Side-chain requirements of a minibinder against a DUF222 domain-containing protein

The target is a DUF222 domain-containing protein from Actinopolymorpha alba.

Target sequence: MDSTSADAGRHRFSVLVERIRARLAEESGALLWSVPGDELTDLLTSLEALSAQLEALQLQVIREADRQDLGRTAGATSTAALLSSLLRMRPEHARAAVRLANDLDTALPLVQLALNAGEISADHARVIAKSDP

Starting binder sequence: HNMSRKEKRKEKKKLLRQMRKLEREYRKAVKKQKAEAAENGESDEDLAKELAKILKKYLRKWRALFRKLRAVE

Modelled complex:
């Protein structure tokens, strides 16, 4: 049995995100009372890395949306305006996200790679990106 | 001995400048390698191996700088 009928023609990121959301929903009732403390600290560390990886993926999607001028196509004044409306983001946050997405793609490939791997947080990426020469 | 707040801020700014400089150097190295590959007619597979070596070198340096940045905080 393969999943080609459900996944046919869909980008690998769309499939990945759908699978992650499904697995999280499936596990939402799990209880933590028996988890040892050292495993809890590892879990917290791993969740921080996963959060960074998910944010990196979102920034890549934002960059592509900006490259395609999706905001204008969708009737918005800009990519940031589209994000603000679509994701209910504060306008200044949306503008900063678009700026960061563009900076990582064009000027900071090593930051992008580290964020993709969950080795740094999005806050680290923002600090590095805001540092002008 | 522990650095003062002023010294930490100065070192942090220095490290951030170094990290951005390293990013520019990496981008230059990749661009140069791609140009040489095109000039020499190298295969896509050979270019990919060379780019992976460049990435490994620069990422190691970048990670070392990032560890120093974390240590100042």
């Amino acid at each position: 049995m393969d999943s080609t009928s459900a996944d046919a023609g869909r980008h690998r990121f769309s499939v990945l995100v759908e699978r992650i959301r499904a697995r999280l929903a499936e596990e939402s009732g799990a209880l933590l009372w028996s988890v040892p403390g050292d495993e809890l600290t590892d879990l917290l560390t791993s969740l921080e890395a996963l959060s960074a990886q998910l944010e990196a993926l979102q920034l890549q999607v934002i960059r592509e949306a900006d490259r395609q001028d999706l905001g204008r196509t969708a009737g918005a004044t800009s990519t940031a305006a589209l994000l603000s409306s679509l994701l209910r983001m504060r306008p200044e946050h949306a503008r900063a996200a678009v700026r960061l997405a563009n900076d990582l793609d064009t000027a900071l490939p090593l930051v992008q790679l580290a964020l993709n791997a969950g080795e740094i947080s999005a806050d680290h990426a923002r600090v590095i990106a805001k540092s002008d020469p | 001995h522990n650095m003062s707040r002023k010294e930490k801020r100065k070192e942090k700014k220095k490290l951030l400048r170094q990290m951005r400089k390293l990013e520019r150097e990496y981008r230059k190295a990749v661009k140069k390698q791609k140009a040489e590959a095109a000039e020499n007619g190298e295969s896509d597979e050979d270019l990919a191996k060379e780019l992976a070596k460049i990435l490994k070198k620069y990422l190691r340096k970048w990670r070392a700088l990032f560890r120093k940045l974390r240590a100042v905080e």

All structures and outcomes described here come from computation, and none from experiment.

1. The swaps M19I and Y26F, both in the binder's first helix, are predicted to weaken binding greatly. Ile19 only grazes the target's Ile128, as methionine did, and Phe26 keeps the tyrosine's place against target Pro109 and Leu110. Binder Arg20 trades packing for a hydrogen bond at target Ser131. These small shifts do not explain so large a loss, and the starting sequence remains the working design.

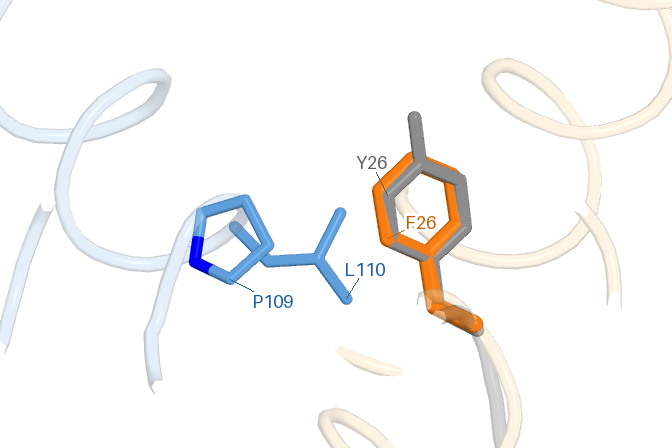
The Y26F swap beside target Pro109 and Leu110, with the old side chain in gray, the new one in orange and target residues in blue. Only one of the repeated predictions is pictured each time, with dashes for its possible hydrogen bonds; a bond that most other predictions lack is treated as absent in the text.

2. Combining R9K and R17K in the first helix with L59M in the second is computed to be favorable. Positions 9 and 17 have no lasting contact with the target before or after. Met59 rests against target Leu110, which the leucine only brushed, and binder Tyr58 joins it there. A longer, more flexible side chain may reach this hydrophobic surface more easily, although its effect is not isolated. All three swaps enter the working design.

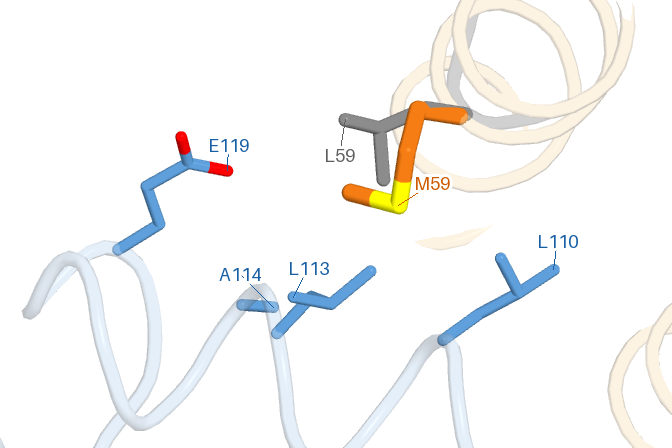
The L59M swap with target Leu110, Leu113, Ala114 and Glu119.

3. With L16M, M19F and Y26H in the first helix, binding is predicted to weaken sharply. Met16 keeps target Val127 and Ile128 but loses Ser131, while Phe19 stays on Ile128. The smaller, more polar His26 holds target Leu110 but lets go of Pro109. Binder Arg27 also leaves Ala107 and Pro109, and Arg20 loses its hydrogen bond to the Ile128 backbone. Although Met59 gains target Leu113, the first helix appears less well seated, and the swaps are dropped.

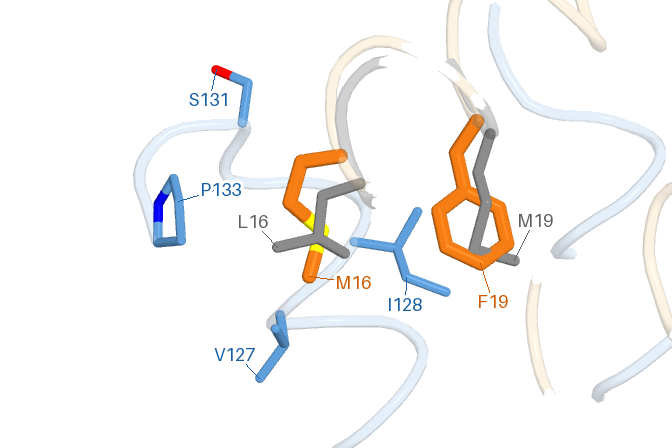
The L16M and M19F swaps with target Val127, Ile128, Ser131 and Pro133.

4. The design carrying L16V, E23L and M59G is computed to be highly unfavorable and is discarded. It cannot be placed reliably on the target, so only the former contacts offer clues. Valine shortens the side chain that met target Val127, Ile128 and Ser131, and glycine removes the one that met Leu110. Leucine cannot make the hydrogen bonds that binder Glu23 formed with the backbone of target Leu110 and Val111. Any of these could contribute.

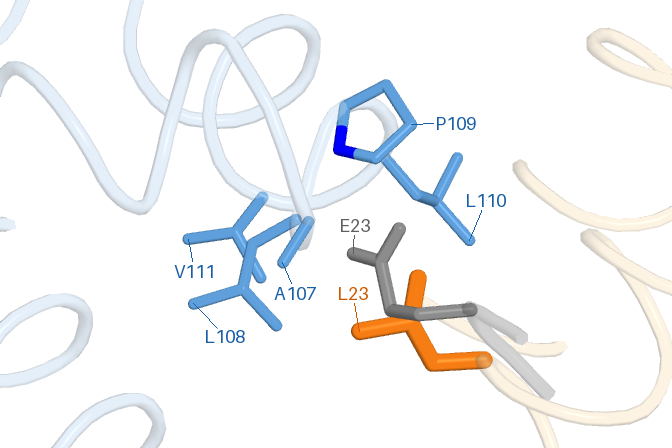
The E23L swap with target residues Ala107 through Val111.

5. On its own, R20H in the first helix is predicted to strengthen binding. Arginine formed hydrogen bonds to the backbone of target Ile128 and Ala129 and lay against Ser131. Histidine keeps the bond to Ile128, forms one to Ser131, and nestles among Leu108, Ile128, Asp132 and Pro133. Its compact ring seems to suit a site offering both polar partners and nonpolar surface, outweighing the lost Ala129 bond and binder Leu16's departure from Val127. The working design takes up His20.

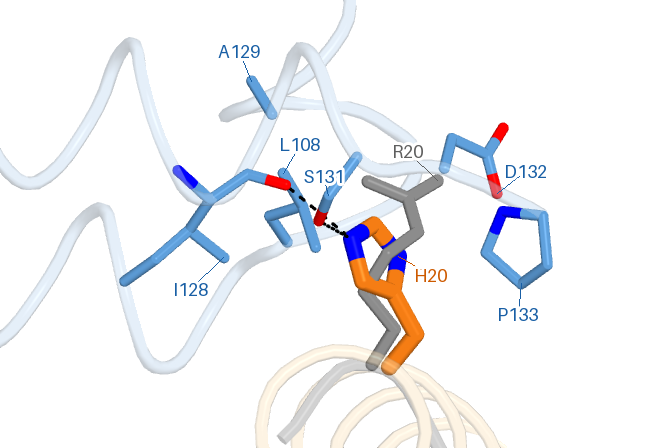
The R20H swap with target Leu108, Ile128, Ala129, Ser131, Asp132 and Pro133.

6. Together, L16F, R63Q and L69V leave predicted binding essentially unchanged. Phe16 adds target Val127 to the leucine's contacts with Ile128 and Ser131. In the second helix, Gln63 replaces a salt bridge to target Glu119 with a hydrogen bond, and Val69 gives up a marginal touch on Ile128. Binder Leu22 and Tyr58 slip off Leu110, and His20 off Asp132. Gains and losses may cancel, and the working design stays as it is.

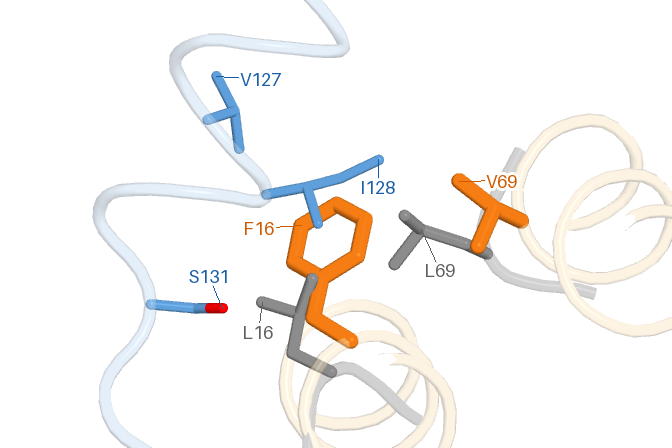
The L16F and L69V swaps with target Val127, Ile128 and Ser131.

7. A large weakening of binding is predicted for H20L, R27K and F66V, which are not kept. No dependable model of the complex emerges. Leucine lacks the polar atoms through which His20 bonded to target Ile128 and Ser131, and valine offers much less surface than Phe66 presented to Ile120 and His124. Lysine preserves the charge of Arg27, which lay by target Ala107 and Pro109, making it the mildest change chemically.

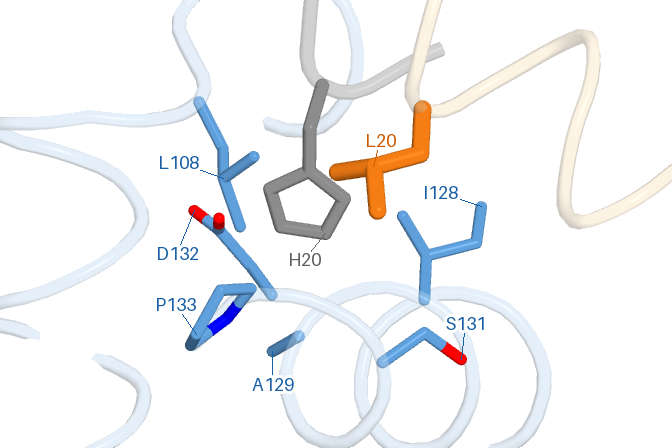
The H20L swap with target Leu108, Ile128, Ala129, Ser131, Asp132 and Pro133.

8. The second-helix pair L55A and W62F is computed to be favorable. Ala55 retains little of the leucine's contact with target Leu113, but binder Met59 now reaches that residue. Phe62 covers target Leu110, Val111, Ala114 and Ile120, just as tryptophan did. Glu73, at the binder's C-terminus, gains a hydrogen bond to target His124, while His20 leaves Leu108. The smaller side chains may let the helix settle more comfortably, and both join the working design.

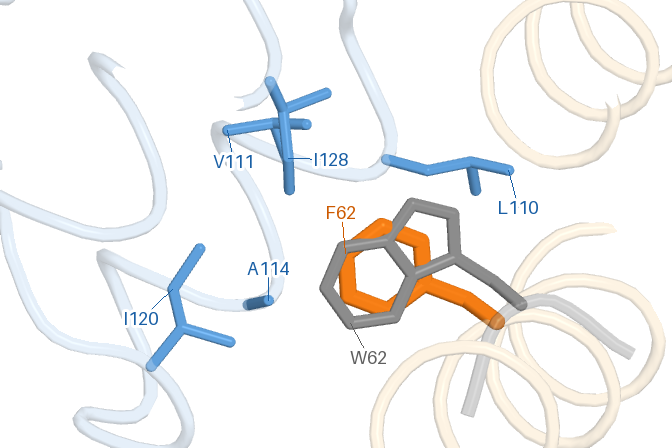
The W62F swap with target Leu110, Val111, Ala114, Ile120 and Ile128.

9. The single swap E23V is predicted to weaken binding severely. Valine still contacts target Leu108, Pro109 and Leu110, but the hydrogen bonds to the backbone of Leu110 and Val111 disappear. Elsewhere, binder His20 regains Leu108 and Phe62 loses Ile120. The glutamate's carboxylate probably satisfies exposed amide groups at the start of a target helix, a role that nonpolar contact cannot fill. Glu23 is retained.

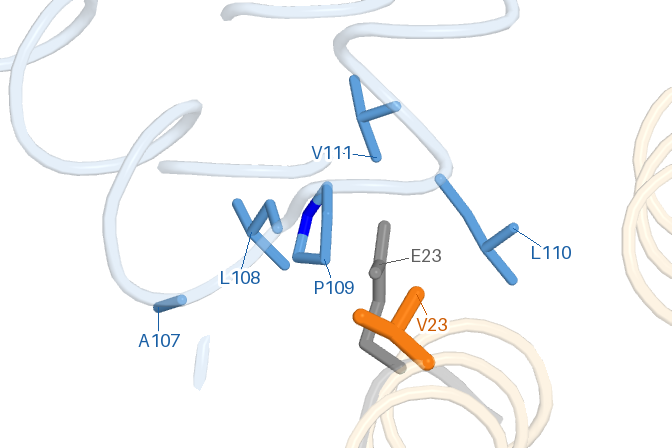
The E23V swap with target residues Ala107 through Val111.

10. R27K alone is computed to be about neutral. Lysine lies along target Ala107 and Pro109 as arginine did, and its hydrogen bond moves from the backbone of Ala107 to that of Thr106. Either long, basic side chain apparently serves here, which suggests that the other swaps caused the loss in design 7. The working design keeps Arg27.

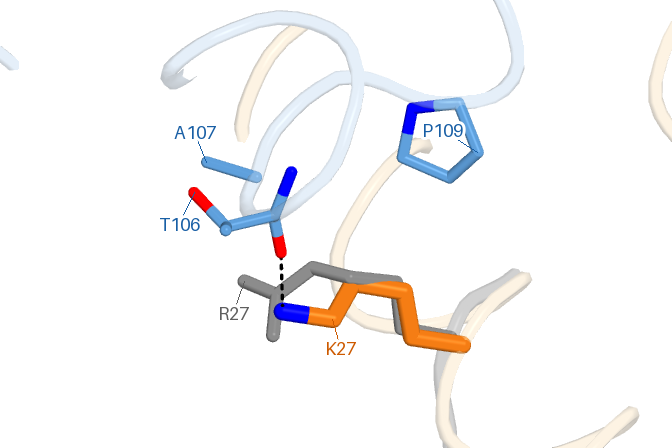
The R27K swap with target Thr106, Ala107 and Pro109.

11. Pairing H20N with R63E is computed to be strongly unfavorable. Asn20 keeps the hydrogen bond to target Ser131 but loses the histidine's hold on Ile128 and Asp132. Glu63 places a negative charge beside target Glu119, where arginine had made a salt bridge, and binder Phe62 comes away from Ile120. Lost ring contacts and charge repulsion are both plausible causes, and neither swap is adopted.

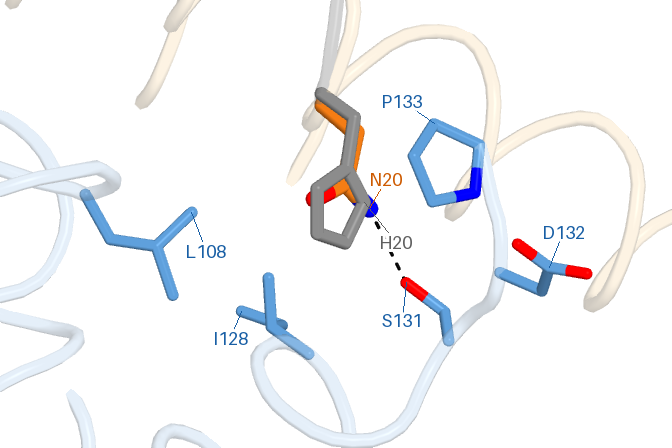
The H20N swap with target Leu108, Ile128, Ser131, Asp132 and Pro133.

12. Binding is predicted to weaken with M19I, L22V and M59W. Ile19 maintains contact with target Ile128, but the shorter Val22 hardly reaches Leu110. Trp59 keeps target Leu113 and Ala114 while exchanging Leu110 for Glu119, and its bulk may be why binder Phe62 and Arg63 lose their close fit with Ile120 and Glu119, respectively. Leu110 is thus less well covered from both helices. The working design is unchanged.

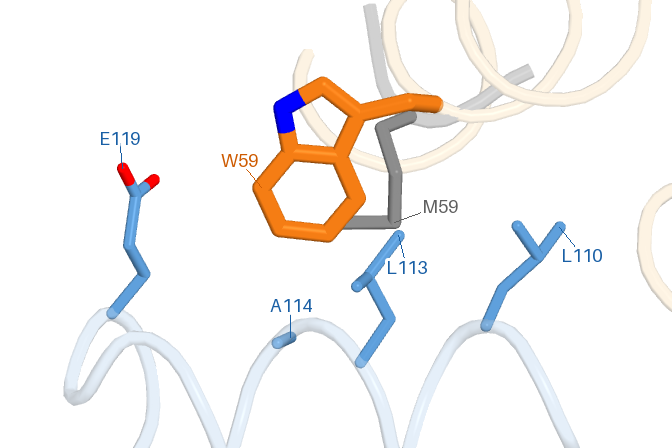
The M59W swap with target Leu110, Leu113, Ala114 and Glu119.

13. K12V, early in the first helix, has no appreciable effect on predicted binding. Lysine only skimmed target Val127, and valine makes no persistent contact. Binder His20 gains a hydrogen bond to the Ser131 backbone and loses contact with Asp132. Position 12 seems too peripheral to matter much, and the swap is not carried forward.

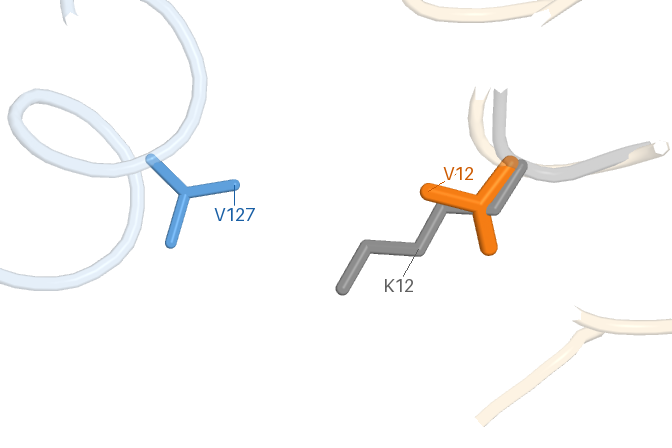
The K12V swap with target Val127.

14. The combination of L16Q and E23V is predicted to weaken binding drastically and is set aside. Its position on the target is too uncertain to assign contacts. Valine again removes the carboxylate that bonded to the target backbone, while glutamine brings a polar group to where Leu16 met Val127, Ile128 and Ser131. Since E23V was very costly alone, the contribution of L16Q is unclear.

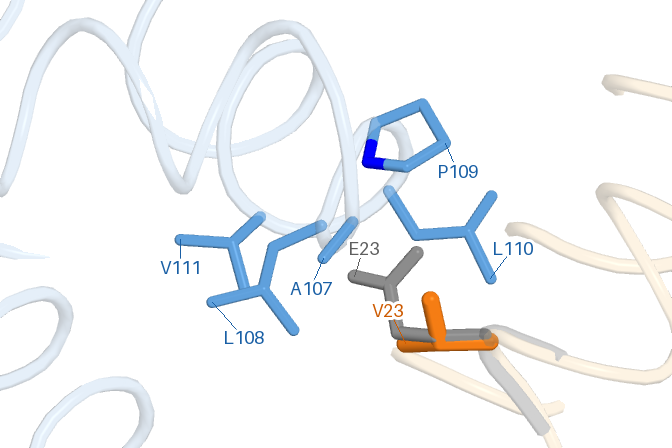
The E23V swap with target residues Ala107 through Val111, shown with the variant superimposed on the earlier design's pose.

15. Three first-helix swaps, L16V, E23F and R27K, are together computed to be very unfavorable. Val16 retains only a faint touch on target Ile128. Phe23 spreads over Leu108, Leu110, Val111 and Ile128 without any backbone hydrogen bond, and Lys27 bonds to Thr106 but leaves Ala107 and Pro109. Binder Phe62 gains Ile128, whereas His20 loses its Ile128 packing and Ser131 bond, and Leu22 leaves Leu110. Aromatic bulk seems a poor substitute for the carboxylate, though Val16 may share responsibility. None of the swaps is kept.

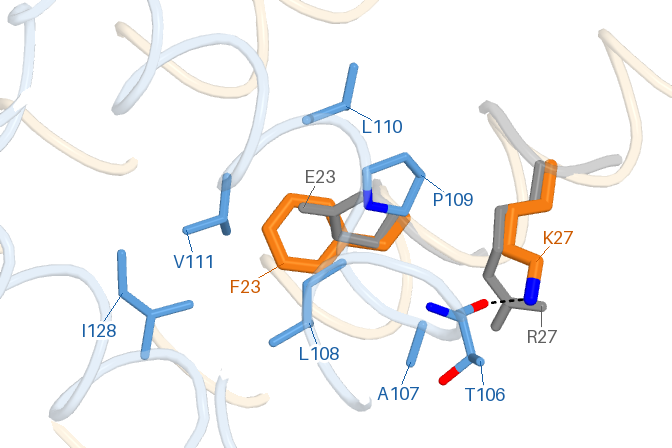
The E23F and R27K swaps with target residues Thr106 through Val111 and Ile128.

16. For R63H in the second helix, predicted binding stays about level. Histidine remains against target Glu119, with a hydrogen bond in place of the salt bridge, and binder His20 loses its packing against Ile128. As design 6 also suggested, a hydrogen-bond donor may suffice here without a full positive charge. Arg63 stays in the working design.

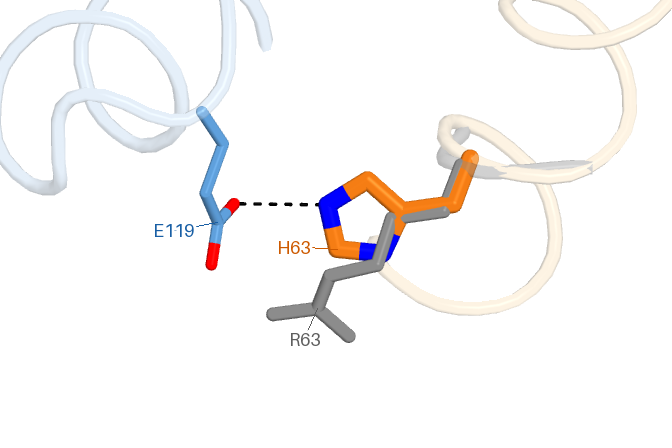
The R63H swap with target Glu119.

17. E23Q, R27E and F66Y are jointly computed to be unfavorable. Gln23 bonds to the backbone of target Leu110 but no longer to Val111, consistent with an amide having fewer accepting atoms than a carboxylate. Glu27 keeps Pro109 but cannot donate the hydrogen bond to Ala107. Tyr66 preserves the contacts with Ile120 and His124 and adds a hydrogen bond to His124, yet binder His20 and Phe62 both lose contacts. The diminished backbone bonding plausibly dominates, and the set is rejected.

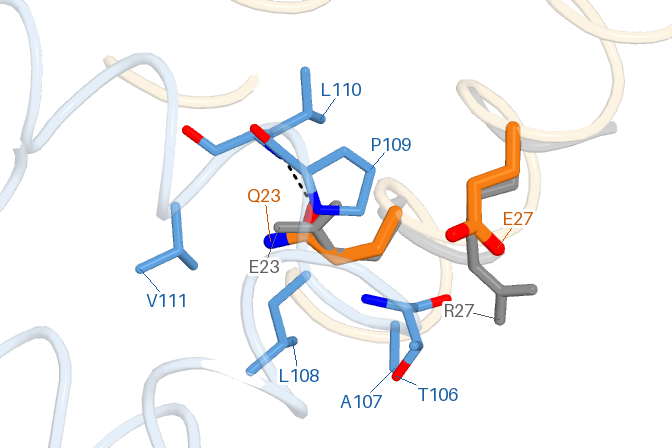
The E23Q and R27E swaps with target residues Thr106 through Val111.

18. Introducing H20D and F62V is predicted to weaken binding substantially. Asp20 loses the bonds to target Ile128 and Ser131 and merely brushes Pro133, perhaps repelled by Asp132. Val62 reaches Leu110 but not Val111, Ala114 or Ile120, so it appears too small for this hydrophobic patch. Binder Leu22 and Met59 also leave Leu110, although Met19 moves onto it. Neither swap is retained.

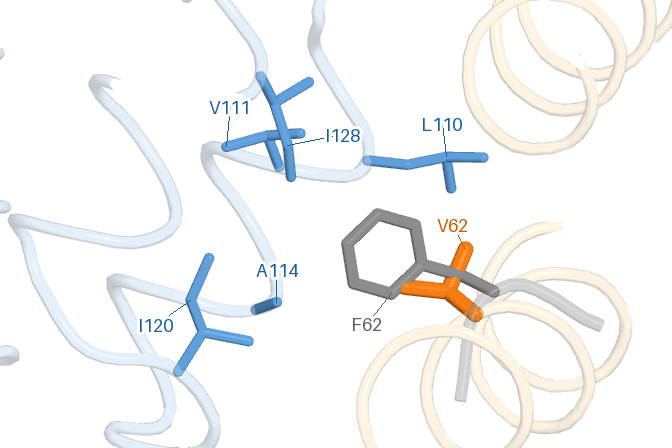
The F62V swap with target Leu110, Val111, Ala114, Ile120 and Ile128.

The best design overall is design 8, which carries R9K, R17K, R20H, L55A, L59M and W62F. It is predicted to bind far more strongly than the starting sequence, and its interface is modelled with confidence.

Final binder sequence: HNMSRKEKKKEKKKLLKQMHKLEREYRKAVKKQKAEAAENGESDEDLAKELAKIAKKYMRKFRALFRKLRAVE

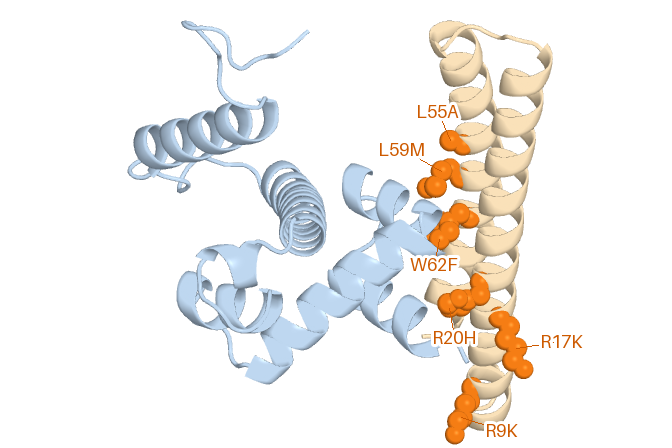
The whole final complex, with the target in pale blue, the binder in pale orange and the side chains that differ from the start as orange spheres.

Against this target, the predictions favor a hydrophobic face secured by well-placed hydrogen bonds. The clearest preferences, each supported by a single swap, are glutamate at binder position 23, bonding to the backbone of target Leu110 and Val111, and histidine at position 20, engaging Ile128 and Ser131. On the second helix, they favor phenylalanine at 62 over the patch formed by Leu110, Val111, Ala114 and Ile120, with flexible methionine at 59, a small residue at 55 and an aromatic ring at 66 against Ile120 and His124. Leu16 and Met19 cover target Ile128, and Leu22 and Tyr26 cover Leu110, though these were only changed in combination. Position 27 accepts arginine or lysine, position 63 appears to need only a hydrogen-bond donor for Glu119, and position 12 seems to matter little.

The predictions most clearly disfavor a nonpolar residue at position 23. On the weaker evidence of combined swaps, they also argue against leucine, asparagine or aspartate at 20, acidic residues at 27 or 63, valine at 16, 22, 62 or 66, glycine or tryptophan at 59, and replacing Met19 and Tyr26 together.